# Tuning an antibody Fv against a four helix bundle protein

The target is a four helix bundle protein from Mucilaginibacter.

Target sequence: MLKHNFRQFRIWTDSVDLSREVYLLTQKFSTEHRFGISSQLYRAAVSIPSNIAEGSARKSEKDFAHFLSISLGSAFELETQLIIAKQCNLATDADYDNLLNKVEVLQKQIKSFLYTISQ

Starting binder, with VH and VL each numbered sequentially: VH: EVQLVQSGAEVKKPGASVKVSCKASGYTDTDYIIHWVRQAPGQGLEWIGGILVSLGKTKYRQKFQGRVTMTADTSTSTVYMELSSLRSEDTAVYYCARQAFTDENGILIDTMDVWGQGTLVTVSS VL: DVQVTQSPSSLSASVGDRVTITCRSSQSIENDDGFNSLSWYLHKPGKAPQLLIYEASNRRSGVPDRFSGSGSGTDFTLTISSLQPEDFATYYCMQYLEWPFTFGQGTKVEIK

All structures and binding changes here are computed predictions, not laboratory measurements.

## Round 1

Q: VH Phe101, in CDR-H3, rests against target Ser112 and Phe113. Would you expect VH Phe101Gln to loosen the binder's hold?

A: No, the predicted hold is about the same, so the start remains the working design. Glutamine finds no lasting contact, and VH Asp29 loses its salt bridge to target Arg10. Neither that bridge nor the ring seems essential.

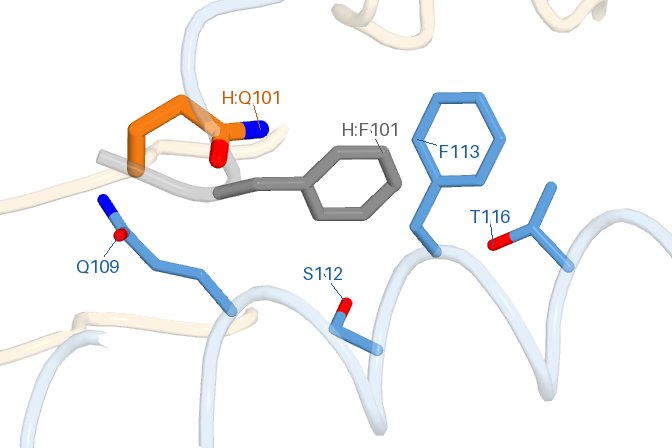
VH Phe101Gln, with the old side chain gray, the new one orange, and target Gln109, Ser112, Phe113 and Thr116 blue. Dashes in these pictures mark polar contacts in a single prediction; the description keeps to bonds found in a majority of the models.

## Round 2

Q: VL Phe35, in CDR-L1, grazes target Lys108. Does VL Phe35Asp reduce affinity?

A: No, predicted affinity increases, and the edit is kept. Aspartate forms a salt bridge with target Lys108, and VL Asp33 settles against the same lysine. A negative charge probably suits this positive side chain better than a ring does.

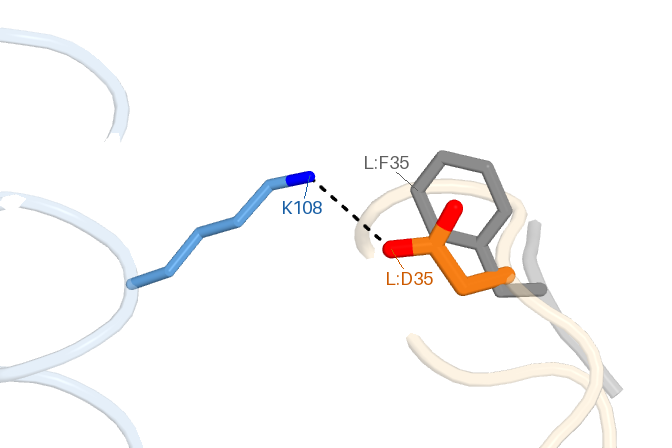
VL Phe35Asp beside target Lys108.

## Round 3

Q: VH Leu108, in CDR-H3, lies against target Lys108. Does the VH Leu108Pro variant outperform the working design at binding?

A: No, they are predicted to perform alike, and leucine stays. Proline meets the same lysine, suggesting that either nonpolar side chain will serve.

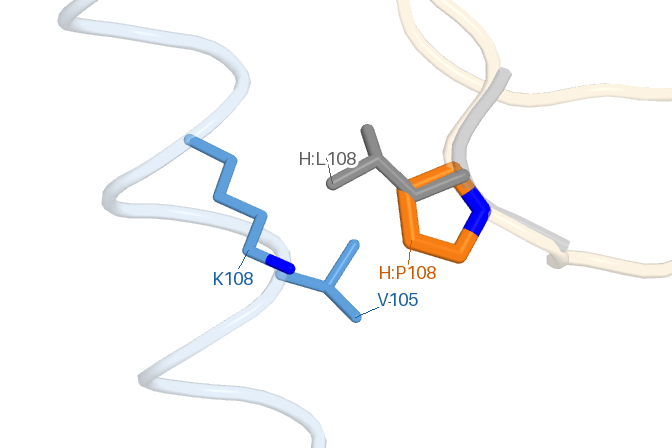
VH Leu108Pro with target Val105 and Lys108.

## Round 4

Q: VH Ile109 (CDR-H3) and VL Ser37 (CDR-L1) have no stable target contacts. Does VH Ile109Leu + VL Ser37Leu improve binding?

A: No, modelled binding is neither better nor worse, and both edits are dropped. Neither leucine engages the target, which may be why little changes.

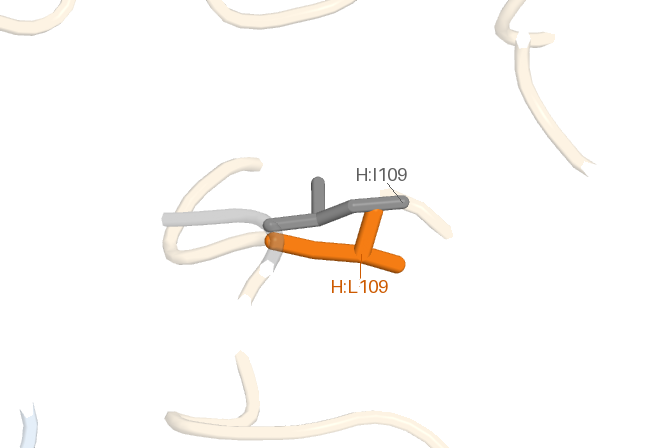
VH Ile109Leu, with no target residue near enough to draw.

## Round 5

Q: VH Asp29, in CDR-H1, now only brushes target Gln8 and Arg10. True or false: VH Asp29Tyr would boost affinity.

A: True, predicted affinity rises sharply, and tyrosine joins the working design. It lies across target Gln8, Phe9, Arg10 and Thr13. Hydrogen bonds also appear between VH Thr102 and target Gln109, and between VH Asp103 and target Arg10. The broad ring probably covers surface that the short aspartate cannot.

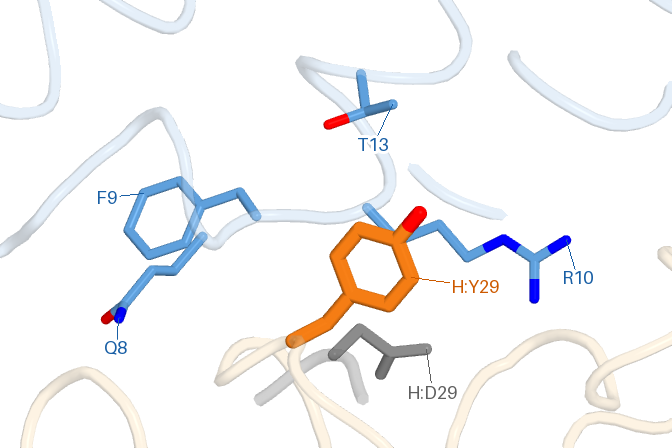
VH Asp29Tyr with target Gln8, Phe9, Arg10 and Thr13.

## Round 6

Q: VL Arg60, in CDR-L2, has no regular partner on the target. Would you expect VL Arg60Tyr to loosen the hold?

A: No, the computed hold is essentially unchanged, and arginine stays. Tyrosine finds no partner either, so this position likely lies outside the interface.

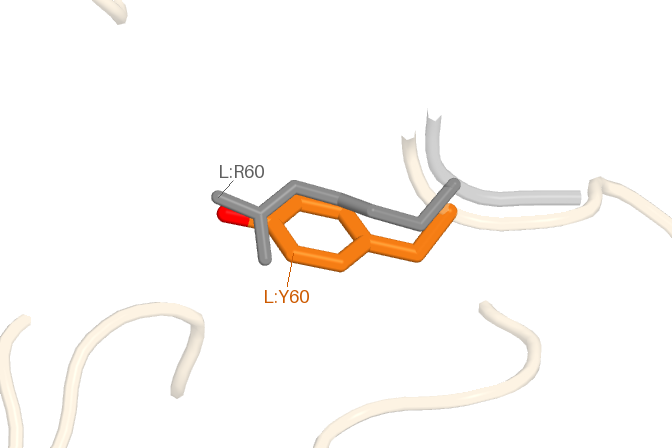
VL Arg60Tyr, with no target residue in drawing range.

## Round 7

Q: VH Ile33, in CDR-H1, sits against target Thr116. Does VH Ile33Val reduce affinity?

A: No, predicted affinity seems steady, and isoleucine is retained. Valine, one carbon smaller, only skims the threonine, so close packing here appears to add little.

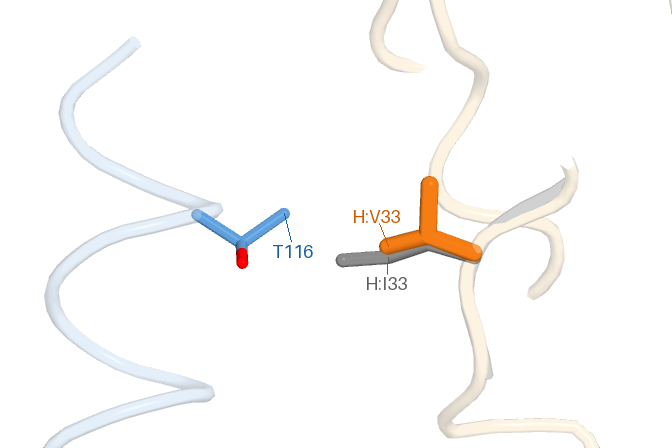
VH Ile33Val beside target Thr116.

## Round 8

Q: VL Arg60 makes no lasting contact, while VL Glu98, in CDR-L3, lightly touches target Tyr115. Does VL Arg60Tyr + VL Glu98Asp outperform the working design?

A: No, their modelled binding is similar, and neither edit is kept. VL Asp98 hydrogen-bonds to target Tyr115, while VL Tyr60 remains unengaged. The new bond may do little more than replace one to water.

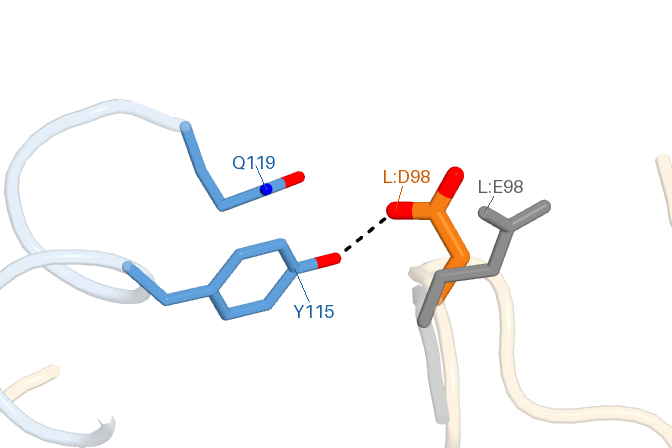
VL Glu98Asp with target Tyr115 and Gln119.

## Round 9

Q: VH Asp103, in CDR-H3, makes a backbone hydrogen bond to target Arg10; VL Ser37 has no stable contact. Does VH Asp103Ala + VL Ser37Arg represent an improvement in binding?

A: Yes, a predicted improvement, and both edits carry forward. Alanine gives up that bond and grazes target Val105, while the new arginine has no consistent partner. VH Phe101 gains a backbone hydrogen bond to target Gln109, and VH Thr102 shifts from that glutamine to target Arg10. CDR-H3 may be seated better, but the contacts give no clear explanation, and neither edit can be credited alone.

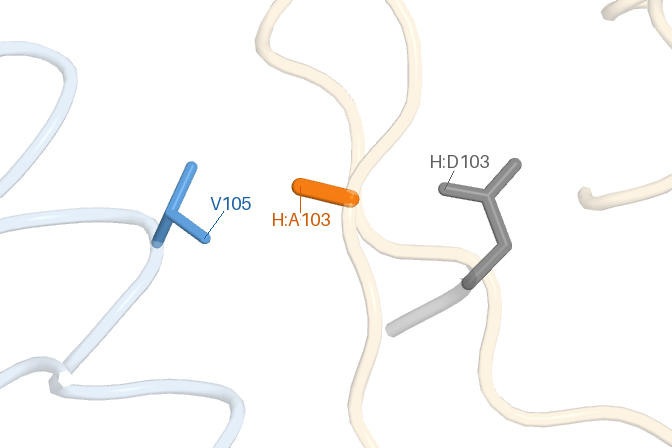
VH Asp103Ala near target Val105, with the old binder overlaid on the new pose.

## Round 10

Q: VH Thr30 (CDR-H1) leans on target Gln8, their backbones hydrogen-bonded, and VH Gly106 (CDR-H3) skims target Asn101 and Val105. True or false: VH Thr30Ser + VH Gly106Asp would boost affinity.

A: False; computed affinity stays level, and both are set aside. Serine loses the packing but keeps the backbone bond, plausibly the more useful contact. Aspartate remains as peripheral as glycine.

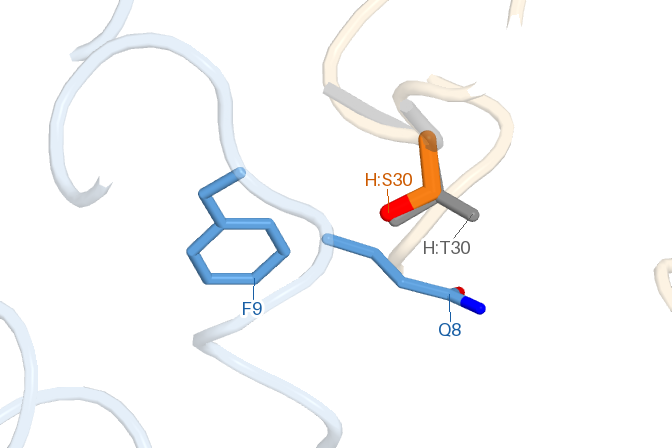
VH Thr30Ser with target Gln8 and Phe9.

## Round 11

Q: VL Asp35 forms a salt bridge with target Lys108. Would you expect VL Asp35Phe to loosen the hold?

A: Yes, the predicted hold loosens, so aspartate stays. The ring rests on the lysine but cannot pair with its charge, and VL Asp33 stops packing there. As in round 2, charge pairing seems to matter.

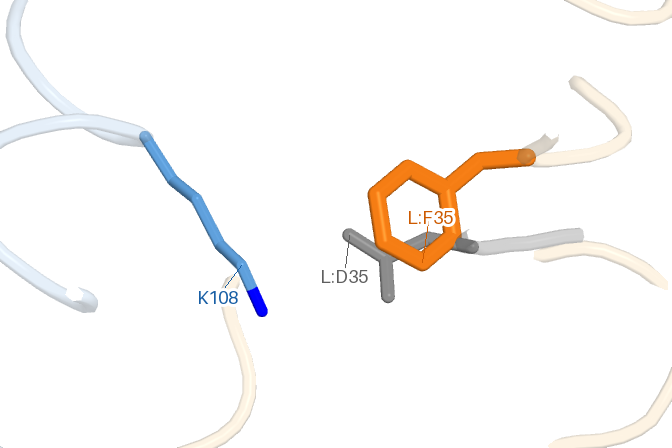
VL Asp35Phe beside target Lys108.

## Round 12

Q: VH Leu55 (CDR-H2) nestles against target Phe64 and Ile117. VL Asp33 (CDR-L1) touches target Lys108 and forms a salt bridge with target Lys111. Does VH Leu55Thr + VL Asp33Pro reduce affinity?

A: Yes, predicted affinity decreases, and the pair is dropped. Neither new residue holds a contact, and the bridge from VL Asp35 to target Lys108 also disappears. Lost hydrophobic packing, lost charge pairing or both could be responsible.

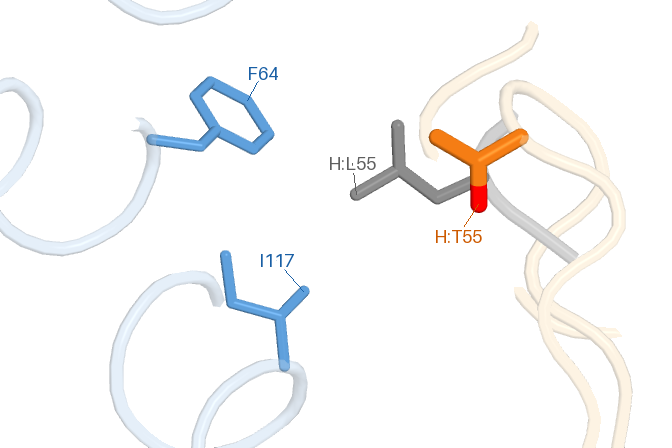
VH Leu55Thr with target Phe64 and Ile117.

## Round 13

Q: VL Asp35 pairs with target Lys108, and VL Glu98 brushes target Tyr115. Does VL Asp35Gln + VL Glu98Phe outperform the working design?

A: No, it is predicted to underperform and is not kept. Neutral glutamine only grazes the lysine, and phenylalanine just reaches target Tyr115 and Gln119. The missing salt bridge is a likely cause, given round 11, though VL Phe98 may contribute.

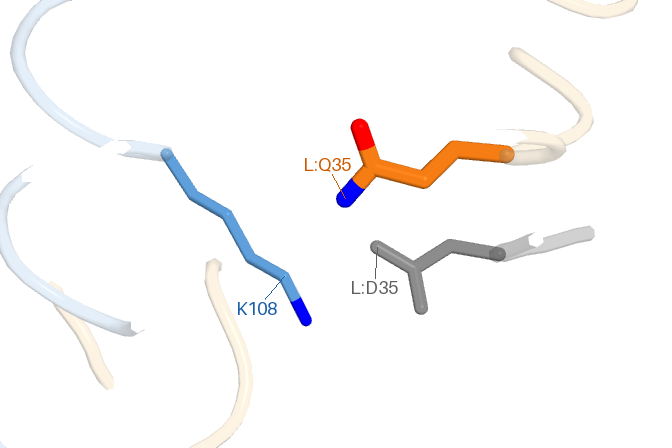
VL Asp35Gln beside target Lys108.

## Round 14

Q: VH Asp31, in CDR-H1, fits against target Phe9, Arg10 and Phe113 and hydrogen-bonds to the target backbone at Arg10 and Ile11. Does VH Asp31Glu improve binding?

A: No, modelled binding regresses, and aspartate stays. Glutamate keeps those contacts and adds packing against target Ile11. VH Tyr29 loses touch with target Thr13, but that also happens without penalty in rounds 6 and 8. The contacts leave the result unexplained; perhaps the longer side chain strains the fit.

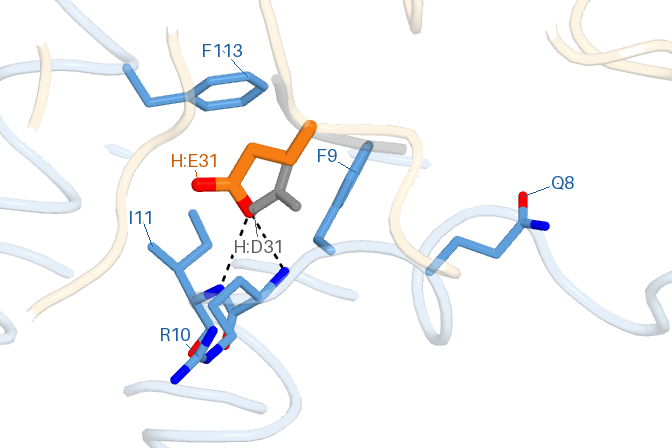
VH Asp31Glu with target Gln8, Phe9, Arg10, Ile11 and Phe113.

## What the predictions favor

The best design overall carries VH Asp29Tyr + VH Asp103Ala + VL Phe35Asp + VL Ser37Arg and is predicted to bind far better than the start.

Final sequence: VH: EVQLVQSGAEVKKPGASVKVSCKASGYTYTDYIIHWVRQAPGQGLEWIGGILVSLGKTKYRQKFQGRVTMTADTSTSTVYMELSSLRSEDTAVYYCARQAFTAENGILIDTMDVWGQGTLVTVSS VL: DVQVTQSPSSLSASVGDRVTITCRSSQSIENDDGDNRLSWYLHKPGKAPQLLIYEASNRRSGVPDRFSGSGSGTDFTLTISSLQPEDFATYYCMQYLEWPFTFGQGTKVEIK

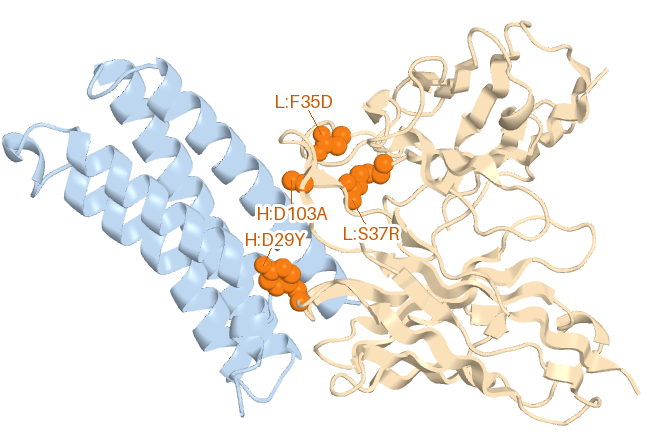
The final complex, with the target pale blue, the binder pale orange and side chains that differ from the start as orange spheres.

Along target Gln8 to Thr13, the predictions favor a broad aromatic side chain, tyrosine, at VH 29 and a short aspartate at VH 31. Opposite target Lys108, they favor a negative charge at VL 35.

Paired edits give less certain support to hydrophobic VH Leu55 against target Phe64 and Ile117, acidic VL Asp33 facing target Lys111, and VH Ala103 together with VL Arg37. VH 33, 101 and 108 touch the target but tolerate the replacements tried.

For predicted affinity, avoid removing the charge at VL 35, lengthening VH Asp31, or giving up VH Leu55 and VL Asp33 together.